Student: The target is an archaeal methylated-DNA--[protein]-cysteine S-methyltransferase, with this sequence: MKFRKFDTEFEIDEGLIAGNEEEIRRQVDEYFSGRRKVFKLKVVFPDGFTGDVMREISRIPYGETRTYGELAEALGSSAVAVGQACGSNPVPLIIPCHRVVGKDSVGGYLYGRKVKEKLLELEE

The starting binder is: PDFEARFQILLGRILRAVKAGLDPRPYEVLRSGLMRLYDEAASAGPEFQKVANRIDLVIEGLDDDYAAYEERQRQ

Predicted starting complex, target first:
């Protein structure tokens, strides 16, 4: 499913989310309006290391961040591998990879740094 | 597309270098290669913006890995 926010077309694989598209859209709209801080949606995580990264990311609360290095340490891996996995996130926002930042910078994002900055600002 | 193939080759080299303990010279060479590929992809048009964003994520990850390596060298 596709939707536009912050002049950006987001794409979410709804095949990985329990429920219907209408409910997912409602929760997304509530998130961008600032009225929702937690998605009440069940996600099927990808297999393998990407799924392991997505599970760790899903535990980062609204308004908080972790570094690529912190996730890498938790997973016995590298910040490079974590960054690569973030670029493969099939359900952005719901798995909040925008909350993963660099040690000394905001870091990259699936939809670019500008959109990431807007998402982080929204969550402040 | 050519950017994706070049990215995967470079990513493989980076992941191996990180596993081997990231020396300053391999870090500098690999980072320079990533930055060049990023600049090319980001300048090539909107259809290449997704691969450019993925390269950017890997550059940030590499910098974090290198910062951790540097910290261990001070200890």

Tutor: Every structure and binding outcome here is a computed prediction, and none is an experimental measurement.

Student: Which way does the affinity move with A67S in the binder?

Tutor: It is predicted to stay about level, so the starting design remains the parent, the one that substitutions are made on. In binder helix 3, A67 only grazes the target's K103, and serine finds no steady partner, so little seems to be at stake.

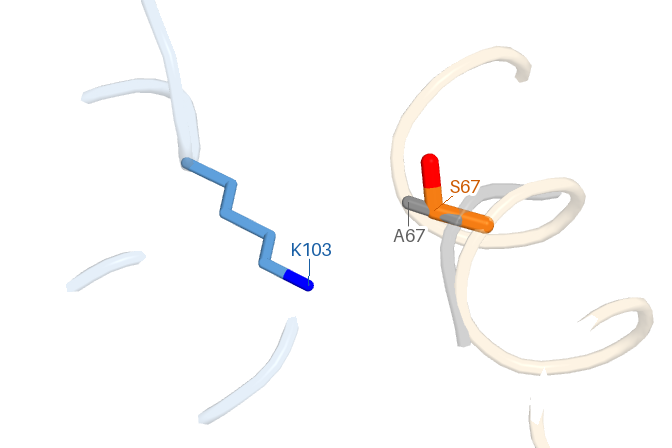
A67S near the target's K103, with the old side chain in gray, the new one in orange and target residues in blue. Throughout, dashed lines are the polar contacts of just the one model drawn; a bond that most other predictions lack is treated as absent in the text.

Student: Would the L57I variant bind more weakly than the parent, or more strongly?

Tutor: More strongly, by the prediction, and it becomes the parent. In helix 3, leucine lies against the target's Y68, G83, C86, G108 and Y109, and isoleucine keeps all but C86. Binder D56 now meets target G108, and binder D64 hydrogen-bonds to the backbone of target G69. The change in branching may let the helix settle differently here.

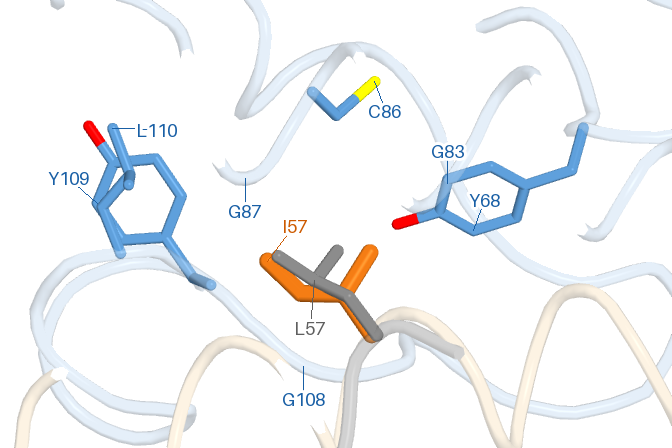
L57I among target residues including Y68, G83, C86, G108 and Y109.

Student: Would D65N/A67T be expected to raise or lower binding?

Tutor: Lower it, so the parent stays. Binder D65 rests on the target's S78 and A79 and hydrogen-bonds to the backbone of A79 and V80, whereas asparagine hardly reaches them. Binder T67 and E71 engage target K103, but D64 loses its bond to G69. A carboxylate suits the exposed backbone NH groups where a target helix begins, so I suspect D65N, though it isn't tested alone.

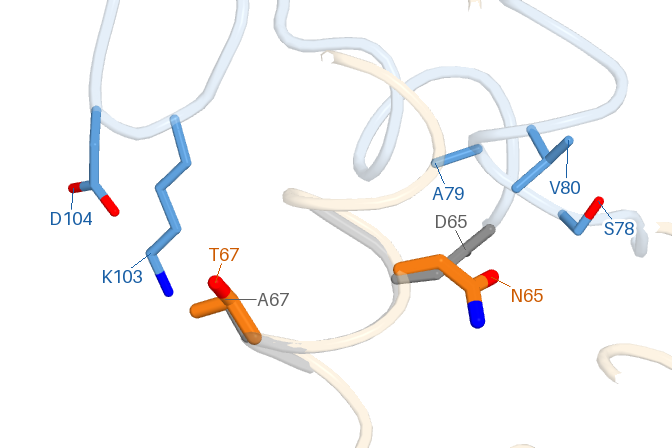
D65N/A67T with the target's S78, A79, V80 and K103.

Student: Where does D64Y take the affinity?

Tutor: Essentially nowhere in the model, and the parent is kept. Binder D64, in helix 3, hydrogen-bonds to the backbone of target Y68, G69 and K103. Tyrosine instead leans on G69 and A79, while binder R54 gains target L110 and D56 loses G108. The new packing may offset the missing bonds.

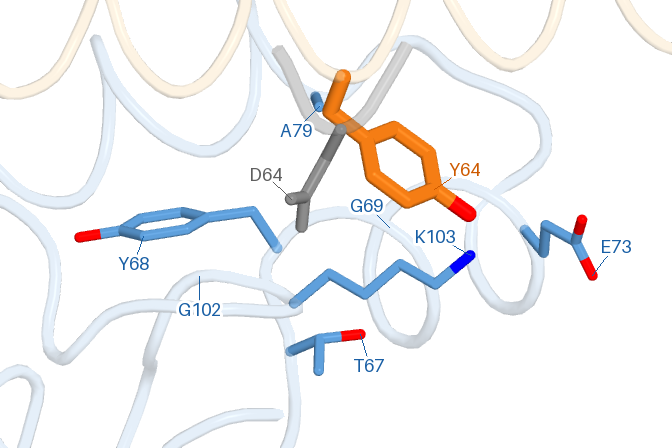
D64Y with the target's Y68, G69, A79, G102 and K103.

Student: Is I57Q/V58Y a weaker or a stronger binder?

Tutor: Far weaker, according to the prediction, and it is dropped. In the parent, I57 sits in the patch around target Y68 and Y109, and V58 touches target Q84. The variant cannot be placed reliably on the target, so its contacts are unknown. A polar amide in a nonpolar site or a bulky ring beside it could be responsible.

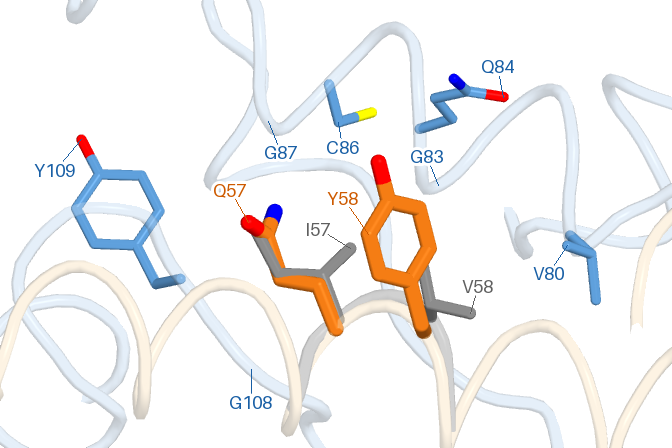
I57Q/V58Y with target residues including G83, Q84, G108 and Y109.

Student: Should E60F raise binding or lower it?

Tutor: It is expected to lower it, so it isn't kept. Binder E60, in helix 3, touches target Y68, G102 and G107, hydrogen-bonds to S105 and forms a salt bridge with R113. Phenylalanine lies against S105, G107, G108 and R113 but can make neither bond. Binder D56 and D64 also lose packing, suggesting that the ring crowds this target loop.

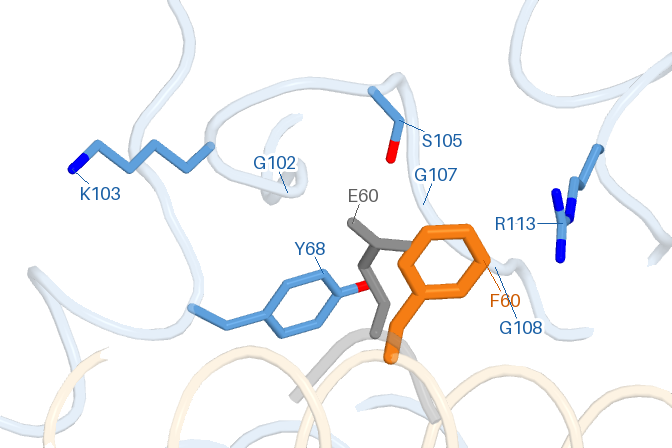
E60F with the target's Y68, S105, G107, G108 and R113.

Student: In which direction does P26I/E60S move the affinity?

Tutor: Upward, in the prediction, and this variant is the new parent. Position 26, in binder helix 2, has no steady target contact either way. Serine at 60 gives up the bonds to target S105 and R113, but keeps Y68 and hydrogen-bonds to the G108 backbone. Binder D64 also settles against Y68. A small polar residue may fit more closely, although P26I could contribute through the binder's fold.

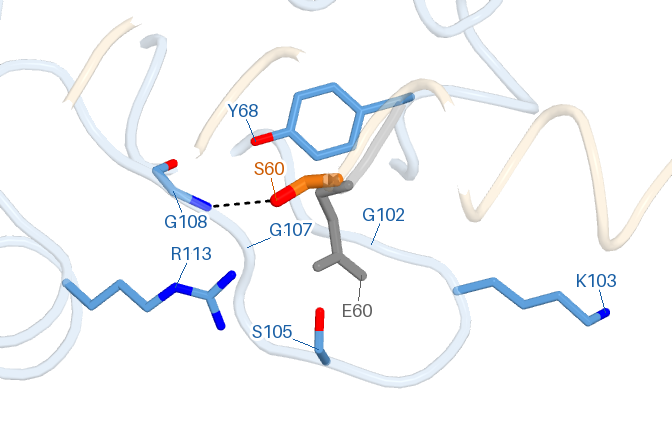
E60S with the target's Y68, S105, G108 and R113.

Student: Would G61V/D64W bind more weakly or more strongly?

Tutor: Much more weakly, the model suggests, so the parent stands. In helix 3, valine presses on target Y68, A79 and V80, which glycine only skims. Tryptophan loses the backbone bonds of D64 and just brushes target K103. Binder D56, V58 and S60 lose packing too. Since tyrosine is tolerated at 64, valine may be wedging the helix away, but tryptophan could share the blame.

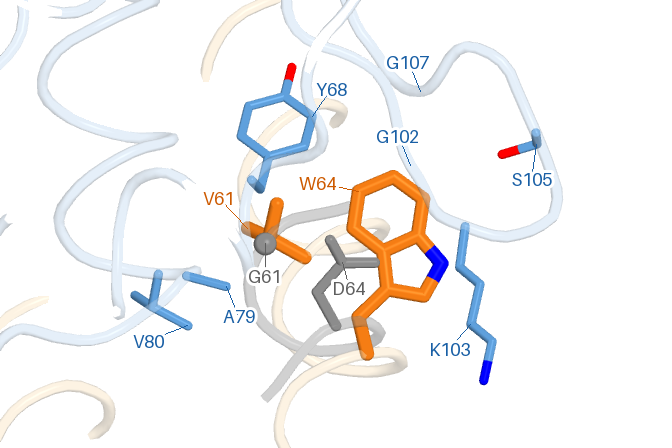
G61V/D64W with the target's Y68, A79, V80, G102 and K103.

Student: Does Q8H/L11F raise or lower binding?

Tutor: Neither, as predicted, and the parent is unchanged. Both positions are in binder helix 1. Histidine loses the faint contact of Q8 with target Q84. Phenylalanine keeps the contact of L11 with Q84 and adds V80, while binder L15 loses V80 and A81. One nonpolar contact seems to replace another.

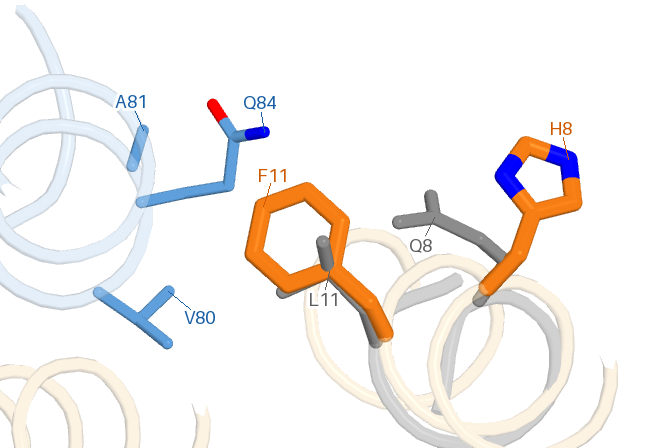
Q8H/L11F with the target's V80, A81 and Q84.

Student: Which way does the affinity go with I14Y/S60V?

Tutor: The prediction is downward, so neither substitution is kept. Tyrosine at 14, in helix 1, touches target V80 as isoleucine does. Valine at 60 meets target Y68 and G107 but lacks the hydroxyl that can bond to G108. Binder L15 loses V80, and D64 lets go of Y68. Either larger side chain may be displacing its neighbours.

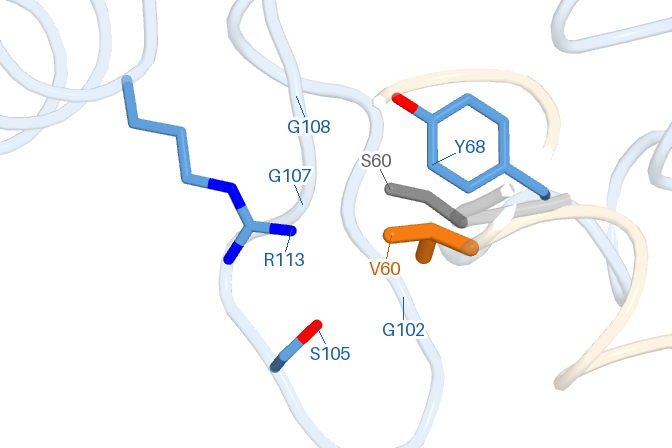
S60V with the target's Y68, G107 and G108.

Student: Would I14D be weaker than the parent, or stronger?

Tutor: Roughly equal in predicted binding, so the parent stays. Aspartate gives up the contact with target V80, while binder D64 gains packing against target G69. The nonpolar contact at 14 appears dispensable.

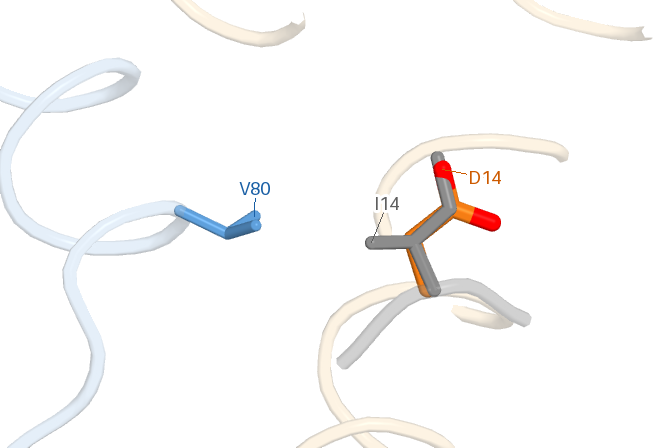
I14D beside the target's V80.

Student: Would you expect L15I/S60G to raise or lower binding?

Tutor: Neither; the computed binding is about the same, and it isn't adopted. In helix 1, L15 covers target V80 and A81, whereas isoleucine only skims V80 and Q84. Glycine at 60 loses the bond to target G108 and scarcely meets Y68, while binder D64 gains packing on G69. Smallness at 60 may therefore matter more than the hydrogen bond.

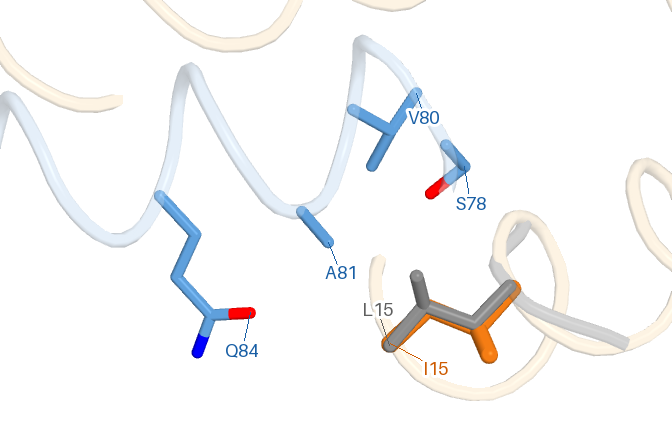
L15I with the target's V80, A81 and Q84.

Student: How does the affinity shift with F7D/V18G?

Tutor: Downward, in the model, so the parent is retained. In helix 1, position 7 has no steady target contact before or after, and glycine removes only the light touch of V18 on target S78 and V80. Binder L62 also loses V80. Those changes explain little. Perhaps losing nonpolar bulk and adding a flexible glycine unsettles the binder's fold.

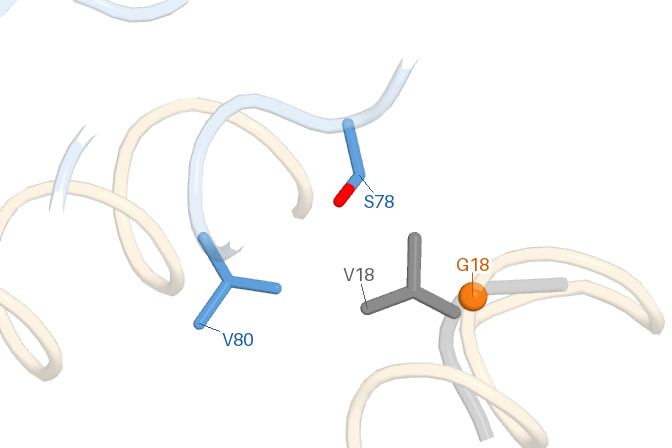
V18G near the target's S78 and V80.

Student: Is D56E/I57L weaker or stronger?

Tutor: Neither, by the prediction, and the parent stays. In helix 3, glutamate preserves the contact of D56 with target G108 and its salt bridge to R113. Leucine regains target C86, while binder D64 gains packing on G69 and R54 loses G87. The earlier advantage of isoleucine doesn't show in this setting.

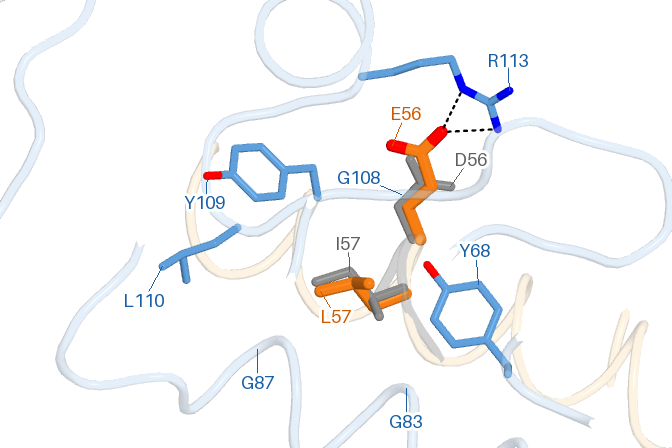
D56E/I57L with the target's Y68, G83, G108, Y109 and R113.

Student: Is R54Q expected to raise binding or lower it?

Tutor: It would probably leave binding unchanged, so it isn't carried forward. Binder R54, in helix 3, rests against target G87, and glutamine hydrogen-bonds to that residue's backbone instead. The positive charge seems unnecessary.

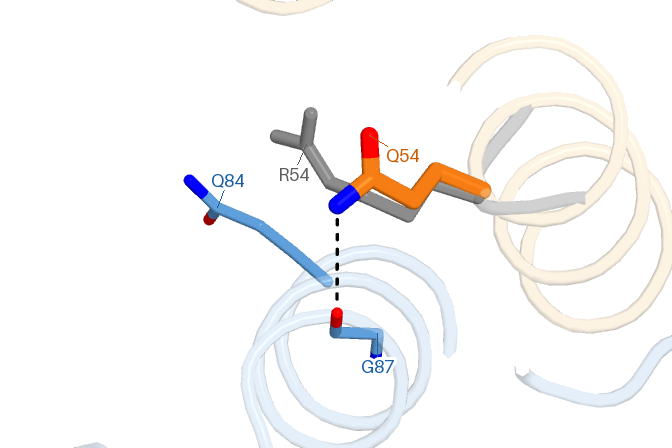
R54Q with the target's Q84 and G87.

Student: Which direction does I57F/S60E send the affinity?

Tutor: Steeply down, in the prediction, and it is set aside. Phenylalanine keeps the partners of I57 and adds target C86, G87 and L110. Glutamate trades the bond to target G108 for its former bonds to S105 and R113. More contacts need not mean a better fit. Glutamate at 60 is present in earlier parents, so the size of the drop hints that the ring is too large, though the two may act together.

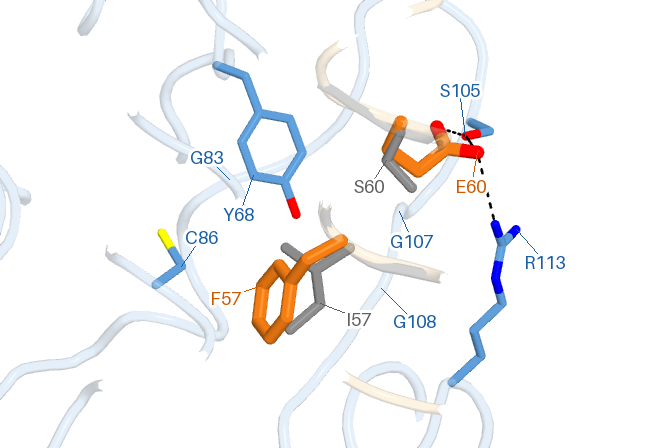
I57F/S60E with the target's Y68, G83, C86, S105, G108 and R113.

Student: Would D56E alone bind more weakly or more strongly?

Tutor: About equally, the model says, so the parent holds. The longer acid still touches target G108 and pairs with R113, and binder D64 adds packing on G69. This also suggests that D56E isn't masking a penalty from leucine in D56E/I57L.

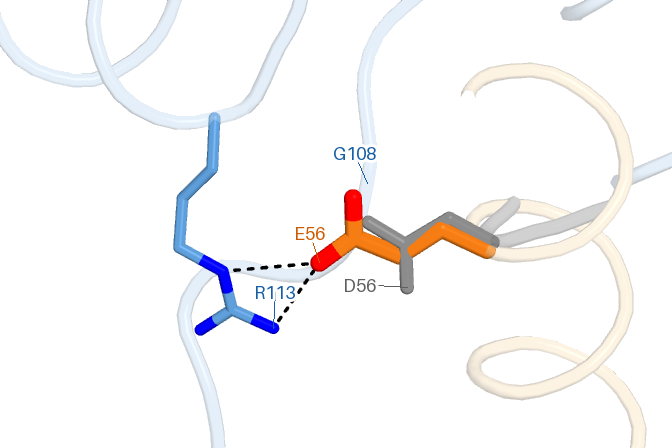
D56E with the target's G108 and R113.

Student: Should V58W/D65L raise or lower binding?

Tutor: It is expected to lower it sharply, and is not kept. Tryptophan reaches target V80 as well as Q84. Leucine touches V80 but cannot make the backbone hydrogen bonds of D65. In helix 1, binder L11 loses Q84, and I14 and L15 lose V80. The large ring may push that helix aside just as a polar anchor disappears, but the effects can't be separated.

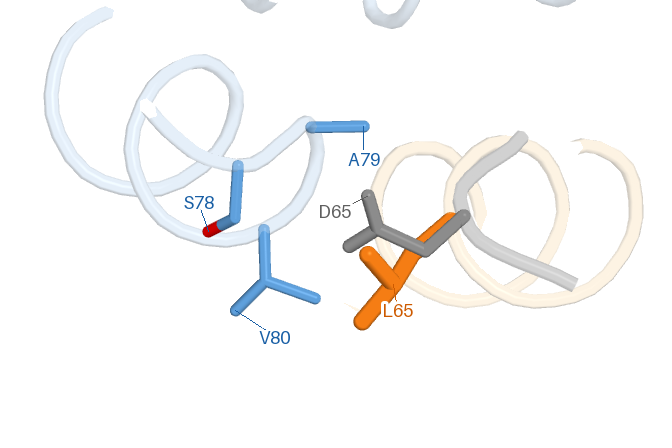
D65L with the target's S78, A79 and V80.

Student: Which design comes out best overall?

Tutor: The one carrying P26I/L57I/E60S, which is predicted to bind better than the start, with a confidently modelled interface: PDFEARFQILLGRILRAVKAGLDPRIYEVLRSGLMRLYDEAASAGPEFQKVANRIDIVISGLDDDYAAYEERQRQ

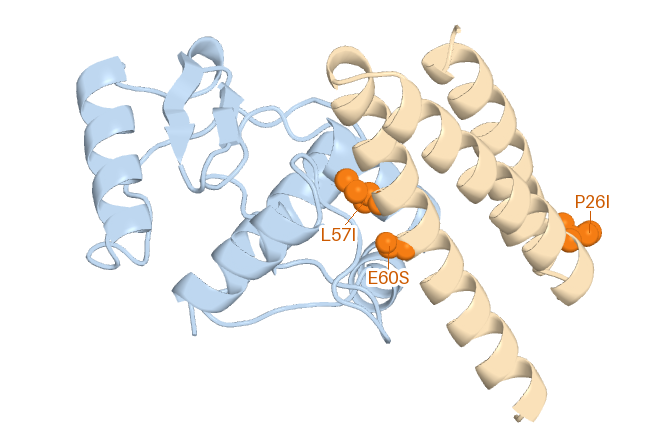
The final complex, with the target in pale blue, the binder in pale orange and side chains that differ from the start as orange spheres.

Student: What does this target want from a binder?

Tutor: The predictions favor an interface carried by binder helix 3. Position 57 suits isoleucine or leucine against target Y68, G83, G108 and Y109. Position 60 suits a small residue, such as serine bonding to the G108 backbone. Aspartate at 65 engages the backbone of target A79 and V80, and either acid at 56 pairs with target R113. Binder N53 bonds to the backbone of target L110, though no variant tests it. Positions 54, 64 and 67 allow some variation, as do 11, 14 and 15 in helix 1, near target V80 and Q84.

The predictions favor keeping valine at 58 and glycine at 61, and avoiding phenylalanine at 60. They also argue against glutamine or phenylalanine at 57, replacing D65, and stripping nonpolar bulk from 7 and 18. Apart from E60F, those warnings rest on paired substitutions, so the blame at any one position is uncertain.